User: Here is the target, pyridoxamine 5'-phosphate oxidase from Actinomycetota: MSRALDPVVPPPLRALLDADPGAEAADGFTLLLLTTRADGWPHQAMLSVGEVACAGDDRLALAVWPSSSSTANLRERGRATLTAVVDGVSYLLRLDVREAGELATPLGGTLARFDARVVAAVADEAPYARLEDGVRFTLNDRDATLTRWREVKEALR

And here is the starting design, a 91-residue minibinder: NNLIIDFDFYKFEDDDEEAALNFAEDLLLRLKRIIKENGITDEEILKEFKEALKAFFKLANTDVDEITQDDFEKLFEMIKELAKLIEKDLQ

The predicted pose of the binder on its target:
């Protein structure tokens, strides 16, 4: 069953995004960023908690590489859908997005910053089944990745 | 193979640029940490690290329409060769 929510970052998702990226609930958590390609096909990027930060009740900031397809799509069309599964609920956020500067990685690389506004939020859960989890992962080099995530996330805040 | 960096480079599908760049950043950060923590001053190693970093930044700023699979393969090969040089120095 899907239902419309207030157009804000849902509190369970906000709690994960506000947590330390190394927290157990956070370091394997995936957000799916969906953008539209020039040919009309959807593009999917798997983002971590280290690449997304809350900037207000209805505001998010994203850090993506300038040379990525997500960046090209966001620059061209200024819209994205962000999805994530938290505590048995699938959230879908429709975002208006604009490029808003840049930030540095630990090695001094440059990421593009995008500011996003939540224009619609939807929650989905089934009454006849239990949604267990979304996409999860385990880090291969936790120390290196957390170093990058923490620095990038701090710069996004 | 080498114990510092042990991976097989898999062909990335189109639209995998974000993951590949994140992976390259994390690998180079690991190598930088190893160089620093072991006090490595070998001029060839330091030069090769700077060259790998330069290649990485160039690719990270290249228009997505101009990036090829070969560009990523070359970058990751540079990183693997650098790791081998570091391992030799530590032996």
């Amino acid at each position: 069953m899907s239902r419309a929510l207030d157009p804000v970052v849902p509190p369970p998702l906000r709690a994960l995004l506000d947590a330390d990226p190394g927290a157990e609930a956070a370091d394997g958590f995936t957000l799916l960023l969906l953008t539209t390609r020039a040919d009309g096909w959807p593009h999917q990027a798997m983002l971590s908690v280290g690449e997304v930060a809350c900037a207000g009740d209805d505001r998010l900031a994203l850090a993506v590489w300038p040379s990525s397809s997500s960046t090209a799509n966001l620059r061209e069309r200024g819209r994205a859908t962000l999805t994530a599964v938290v505590d048995g609920v699938s959230y879908l956020l429709r975002l208006d997005v604009r490029e808003a500067g840049e930030l540095a990685t630990p090695l001094g690389g440059t990421l593009a910053r995008f500011d996003a506004r939540v224009v619609a939020a939807v929650a989905d859960e089934a009454p006849y089944a239990r949604l267990e989890d979304g996409v999860r992962f385990t880090l291969n080099d936790r120390d290196a990745t957390l170093t990058r995530w923490r620095e990038v996330k701090e710069a996004l805040r | 193979n080498n114990l510092i960096i042990d991976f097989d480079f898999y062909k990335f599908e189109d639209d995998d640029e974000e993951a590949a760049l994140n992976f390259a950043e994390d690998l180079l950060l690991r190598l930088k940490r190893i160089i620093k923590e072991n006090g490595i001053t070998d001029e060839e190693i330091l030069k090769e690290f700077k060259e790998a970093l330069k290649a990485f930044f160039k690719l990270a700023n290249t228009d997505v329409d101009e990036i090829t699979q070969d560009d990523f393969e070359k970058l990751f090969e540079m990183i693997k060769e650098l790791a081998k040089l570091i391992e030799k120095d530590l032996q």

How does it sit on the target?

Advisor: Every structure and binding outcome here comes from prediction, and none is measured. Along the binder's first helix, E18, L21 and N22 gather around target W65, while E25 and L29 lie against target L107. Binder D15, D26 and R30 form salt bridges with target R37, R148 and D141, respectively.

From the second helix, F56 and A60 touch target W65, L53 and F57 touch target L107, and the backbone hydrogen-bonds to target S67. Each variant is compared with its parent, the best design so far.

User: Does R33→F reduce the binder's hold on the target?

Advisor: No, the predicted hold is about the same. Arginine hydrogen-bonds to target T147, and phenylalanine rests against that residue instead, so either contact seems acceptable. The parent keeps R33.

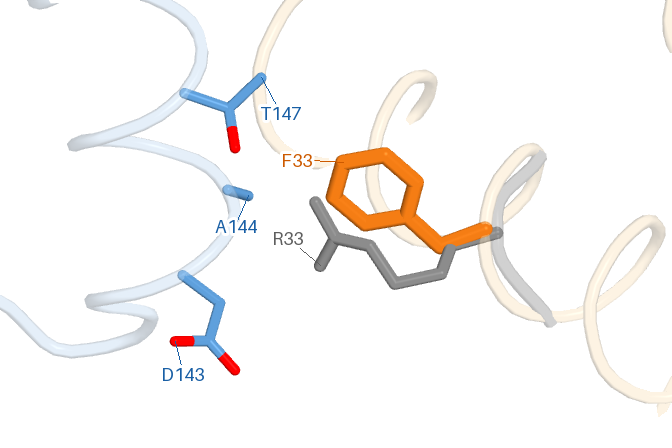
R33→F near target D143, A144 and T147, with the old side chain gray, the new one orange and target residues blue. Each close-up shows one of several predicted models, with close polar atoms joined by dashes; the discussion ignores those that don't recur across predictions.

User: Do E18→Y and N61→S together strengthen or weaken the complex?

Advisor: They weaken the modelled complex. Tyrosine reaches target L47, E51 and A63 but gives up glutamate's hydrogen bonds to target S68 and the W65 backbone. Binder N61 only grazes the target, and serine makes no lasting contact. The ring may fit poorly, though neither replacement is isolated. Both are dropped.

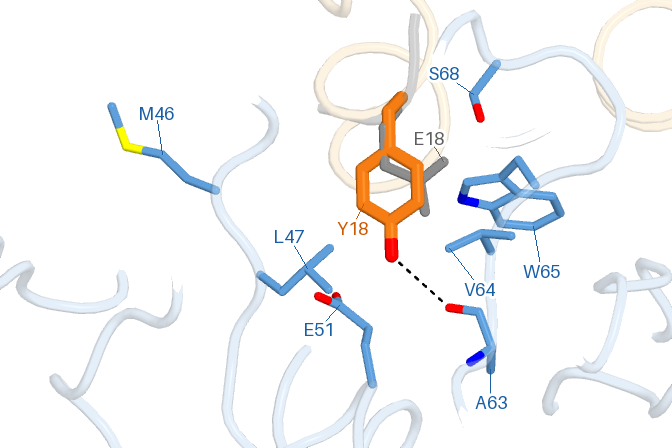
E18→Y among target L47, E51, A63, W65 and S68.

User: Indicate whether E18→Y with E25→L raises, lowers or preserves binding.

Advisor: The pair lowers predicted binding sharply. Tyrosine again loses the glutamate's hydrogen bonds, though it forms others to target E51 and A63. Leucine stays against target L107 but cannot reproduce binder E25's hydrogen bonds to target T105 and the L107 backbone, which plausibly adds to the damage.

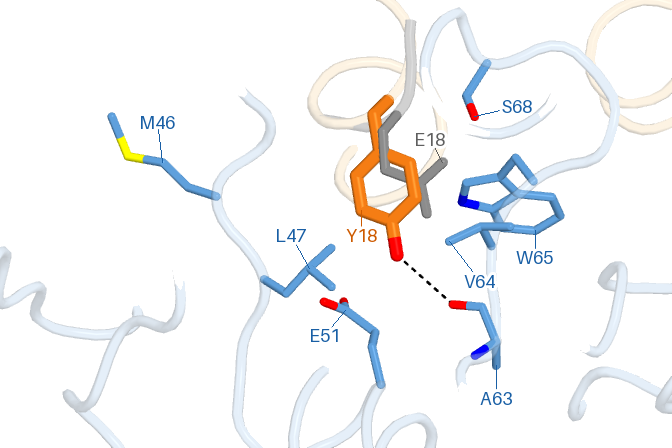
E18→Y beside target E51, A63, V64 and W65.

User: How would E25→Q with F56→N change engagement with the target?

Advisor: It greatly weakens predicted engagement. In the parent, E25 bonds to target T105 and L107, and F56 touches target W65. The variant cannot be placed reliably, so there are no new contacts to interpret. A polar asparagine might disturb packing between the binder's helices, but that is conjecture.

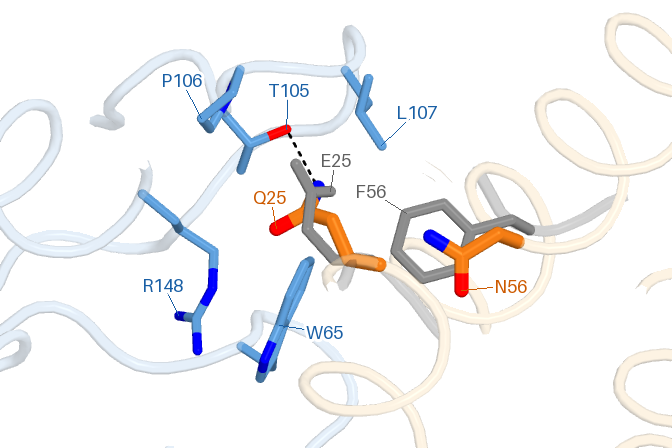
E25→Q and F56→N with target W65, T105, L107 and R148.

User: Is the variant with K32→L and I67→S predicted to strengthen or weaken binding?

Advisor: Neither; predicted binding stays about the same. Leucine only brushes target L107, where lysine lies against it, and the serine in the binder's loop loses isoleucine's contact with target S67. A few hydrogen bonds elsewhere go too. Both side chains appear dispensable, but with no gain the parent stays.

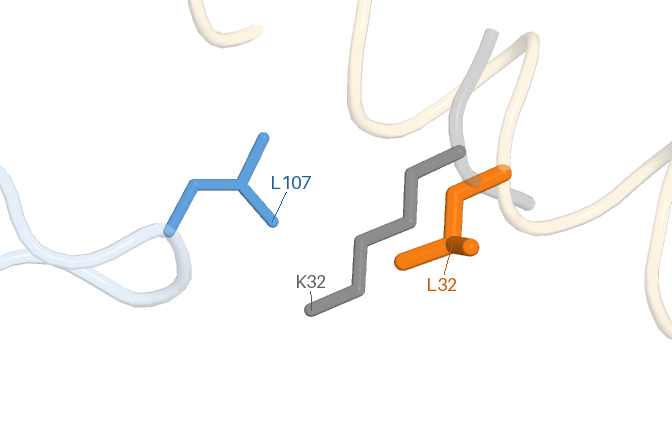
K32→L next to target L107.

User: Does E18→Q loosen the binder's hold?

Advisor: No, the computed hold is essentially unaffected. Glutamine removes a negative charge close to target E51 and keeps the hydrogen bond to the target's W65 backbone, but loses contact with target S68. Less repulsion may offset the lost bond. E18 remains in the parent.

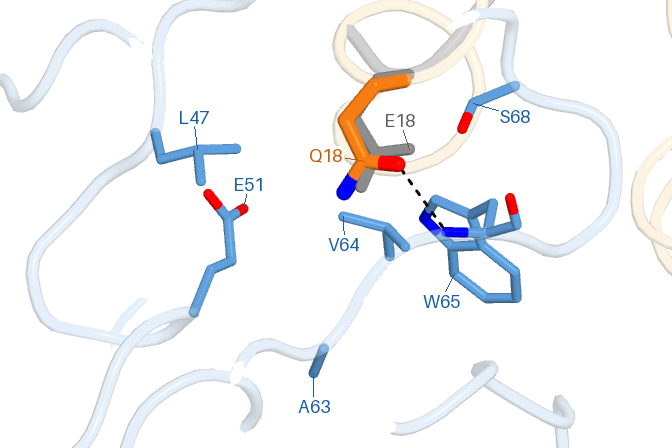
E18→Q near target E51, V64, W65 and S68.

User: Does E17→V strengthen or weaken the complex?

Advisor: It weakens the predicted complex. Near the start of the first helix, glutamate hydrogen-bonds to target S69. Valine touches target S67 and S68 but has no polar group to offer these serines, and binder E18 also slips away from target V64 and W65. This patch seems to prefer a hydrogen-bonding partner.

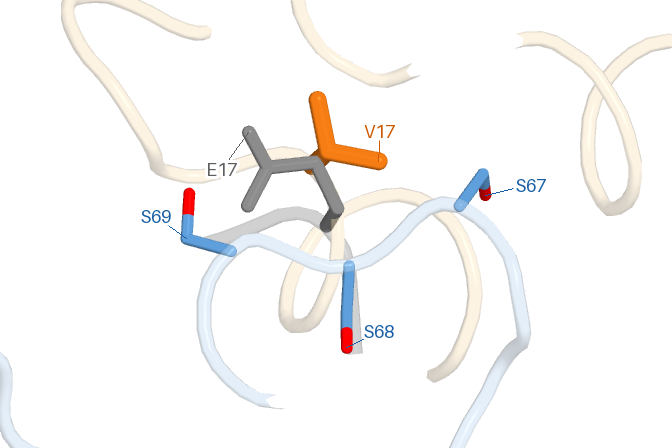
E17→V beside target S67, S68 and S69.

User: Indicate whether L53→A raises, lowers or preserves binding.

Advisor: It lowers predicted binding. Leucine reaches from the second helix to target L107, and alanine is too short to do so. Binder E18 also loses target V64 and W65, suggesting that removing this nonpolar support changes how the binder sits.

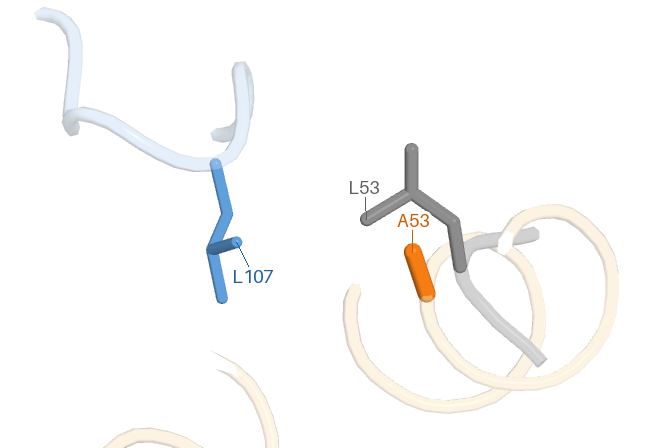
L53→A opposite target L107.

User: How would L21→V with L53→I change engagement?

Advisor: It weakens modelled engagement. Valine still touches target W65 and isoleucine still touches target L107, but binder L59 and A60 lose their backbone hydrogen bonds to target S67. Both new side chains branch close to the backbone, which may alter helix packing; their effects cannot be separated.

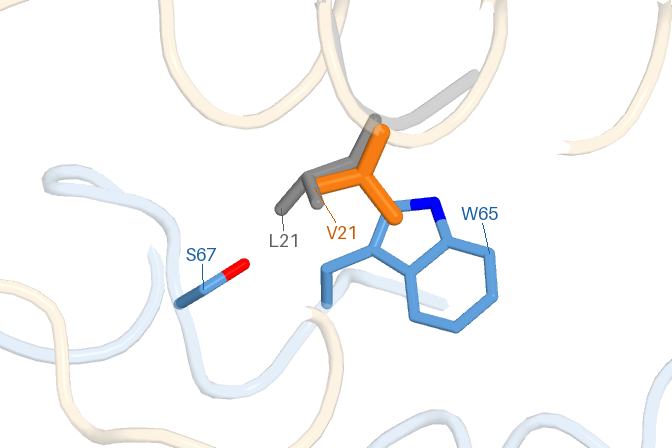
L21→V near target W65 and S67.

User: Is E25→Q alone predicted to strengthen or weaken binding?

Advisor: It is predicted to weaken it. Glutamine keeps the hydrogen bond to target T105 but loses the one to the target's L107 backbone. The two side chains are similar in size, so the carboxylate itself probably matters. The loss is smaller than when F56→N accompanies it, implying that asparagine adds harm there.

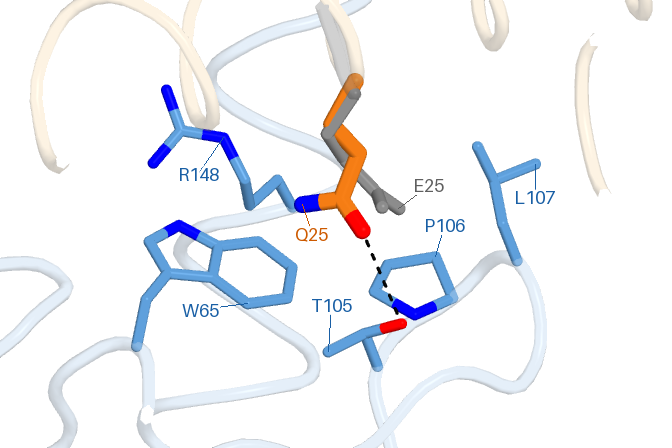
E25→Q among target W65, T105, L107 and R148.

User: Does F57→Q reduce the hold on the target?

Advisor: Yes, the predicted hold is greatly reduced. Phenylalanine lies across target L107, G108 and G109, where the glycines leave backbone accessible to a flat ring. Glutamine touches target G108 and hydrogen-bonds to the L107 backbone, apparently a poor substitute for that broad cover. Binder E18 also loses target V64 and W65.

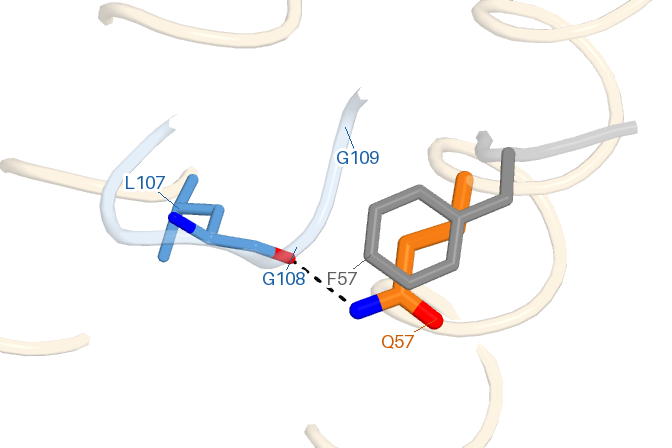
F57→Q against target L107, G108 and G109.

User: Does E25→W strengthen or weaken the complex?

Advisor: It weakens the computed complex. Tryptophan reaches further, adding target W65, L111 and V152, but makes neither of glutamate's hydrogen bonds to target T105 and L107. Extra nonpolar surface does not seem to repay their loss.

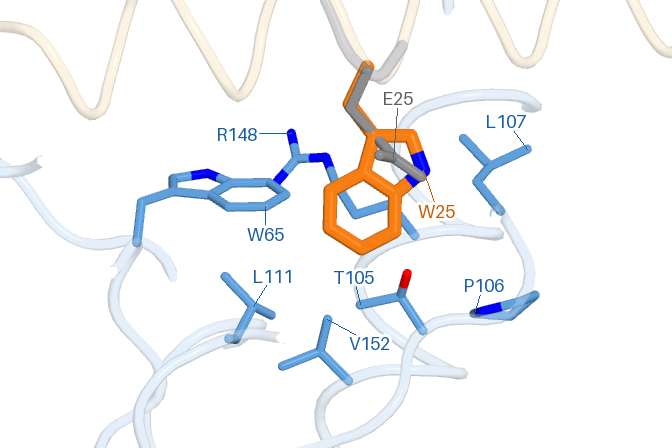
E25→W with target W65, T105, L107, L111, R148 and V152.

User: Indicate whether F56→L raises, lowers or preserves binding.

Advisor: It raises predicted binding, and this variant becomes the parent. Phenylalanine touches target W65, whereas leucine has no persistent target contact; binder E25 now meets that tryptophan. The contacts do not readily explain the gain. Perhaps a smaller side chain that is still nonpolar lets its neighbours settle better.

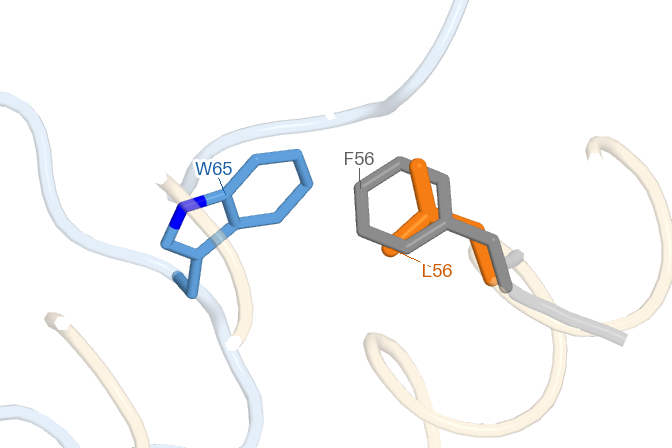
F56→L beside target W65.

User: How would E25→M with R33→S change this parent's engagement?

Advisor: It weakens predicted engagement severely. Methionine stays against target W65, L107 and R148 but lacks the hydrogen bonds to target T105 and L107. Serine loses arginine's bond to target T147, and binder E18 leaves target V64 and W65. Earlier variants make position 25 the likelier cause, although this pair does not isolate it.

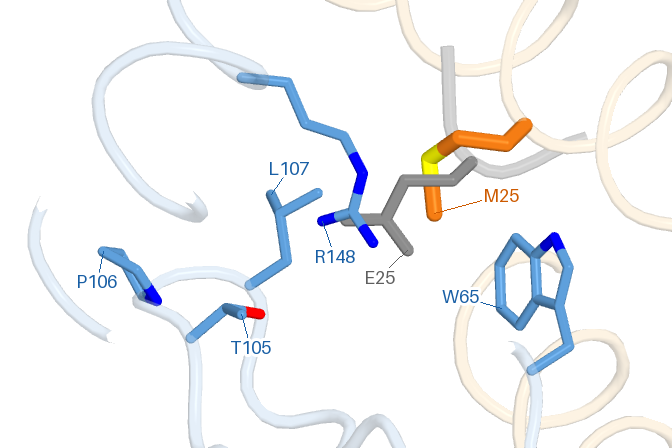
E25→M near target W65, T105, L107 and R148.

User: Is the variant with R30→N and F49→V predicted to strengthen or weaken binding?

Advisor: It is predicted to weaken it greatly, and no dependable bound arrangement emerges. Neutral asparagine cannot form R30's salt bridge to target D141. Binder F49 only skims target L107, so shrinking it may matter more to the binder's own packing. Either or both could be responsible.

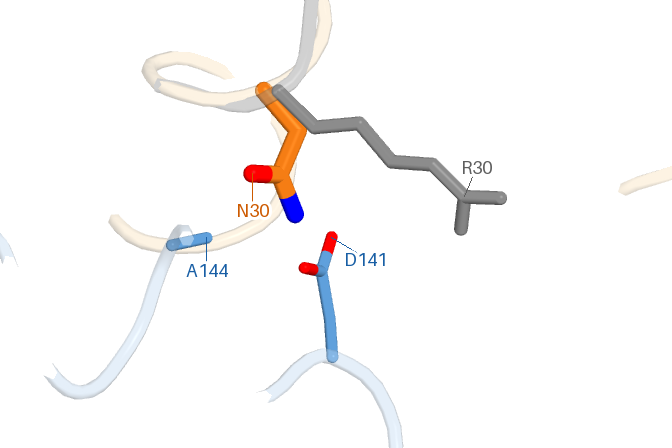
R30→N, with the variant laid onto the parent's pose, near target D141 and A144.

User: Do E18→D and L21→F together reduce the hold?

Advisor: No, the predicted hold becomes firmer, and both are carried forward. The shorter aspartate lets go of target S68 but keeps target V64 and the hydrogen bond to the W65 backbone. Phenylalanine retains leucine's contact with target W65 and adds target S67.

Binder F57 now reaches target W65 too, and binder E17 gains a bond to the target's S69 backbone. Aromatic packing around the tryptophan is a plausible reason, but the credit belongs to the pair.

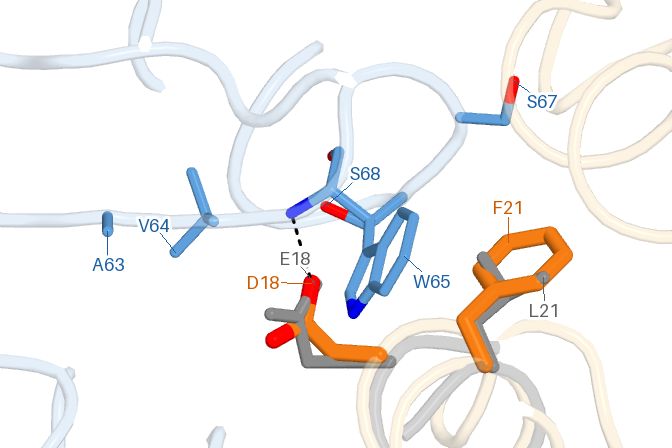
E18→D and L21→F around target V64, W65, S67 and S68.

User: Does F21→L with F57→G strengthen or weaken the complex?

Advisor: It weakens the modelled complex, so both rings stay. Leucine keeps target W65 but loses target S67. Glycine gives up all of F57's contacts with target W65, L107, G108 and G109, and may also loosen the helix. That agrees with F57→Q, though the reversal at position 21 may contribute.

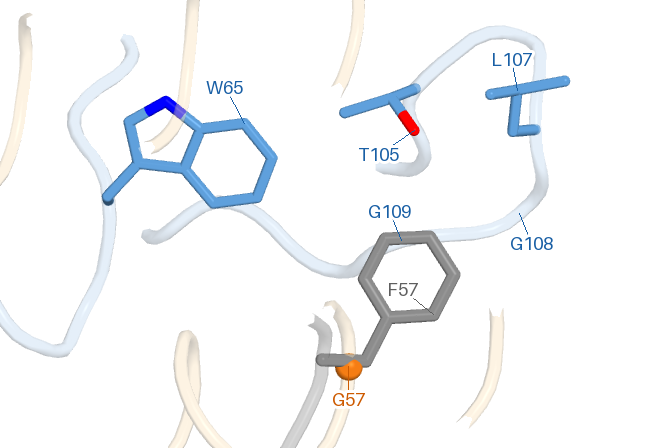
F57→G opposite target W65, L107, G108 and G109.

User: Indicate whether E66→K with E73→D raises, lowers or preserves binding.

Advisor: The pair roughly preserves predicted binding, and the parent stays. Binder position 66 is in a loop and 73 is in the third helix; neither has a lasting target contact before or after. A salt bridge that the parent makes between binder R33 and target D143 disappears at no evident cost.

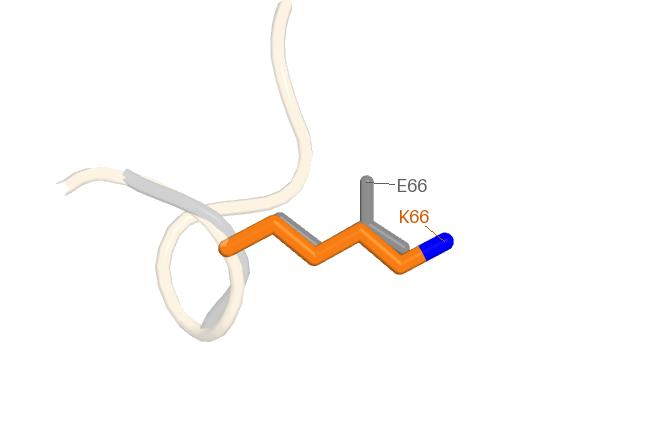
E66→K, with no target residue close enough to be drawn.

User: Which design is best overall?

Advisor: The one carrying E18→D, L21→F and F56→L, whose predicted binding is far better than the starting design's and whose interface is modelled with confidence.

Its sequence is: NNLIIDFDFYKFEDDDEDAAFNFAEDLLLRLKRIIKENGITDEEILKEFKEALKALFKLANTDVDEITQDDFEKLFEMIKELAKLIEKDLQ

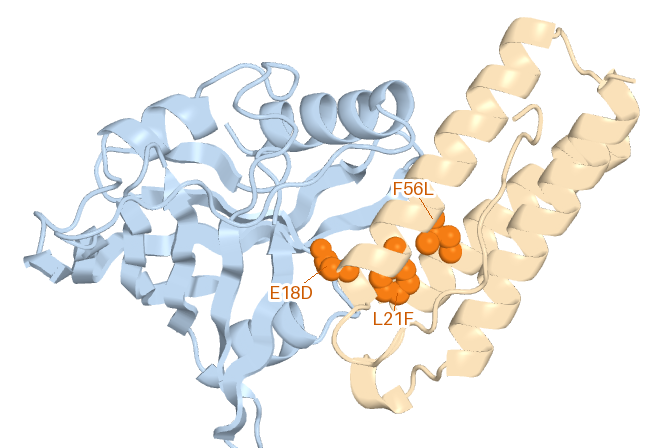
The whole final complex, with the target pale blue, the binder pale orange and side chains that differ from the start as orange spheres.

User: What does this target want from a binder?

Advisor: The predictions favor nonpolar packing around target W65 and the L107 to G109 stretch, supplied by binder F21, L53 and the flat ring of F57. At binder position 56 they favor leucine over phenylalanine, even without direct contact.

They also favor well-placed polar groups: binder E25 bonding to target T105 and the L107 backbone, binder E17 bonding to target S69, and binder D18, in company with F21, bonding to the target's W65 backbone. The salt bridges from binder D15, D26 and R30, the hydrogen bonds from binder N22 and the backbone bonds to target S67 persist, though none is tested alone. Binder positions 32, 33, 66, 67 and 73 appear more tolerant.

The predictions argue against trading the hydrogen bonds of binder E17 or E25 for nonpolar bulk, shortening L53 or removing the F57 ring. Tyrosine at 18, asparagine at 56, L21→V with L53→I, and R30→N with F49→V also look best avoided, on the evidence of paired replacements.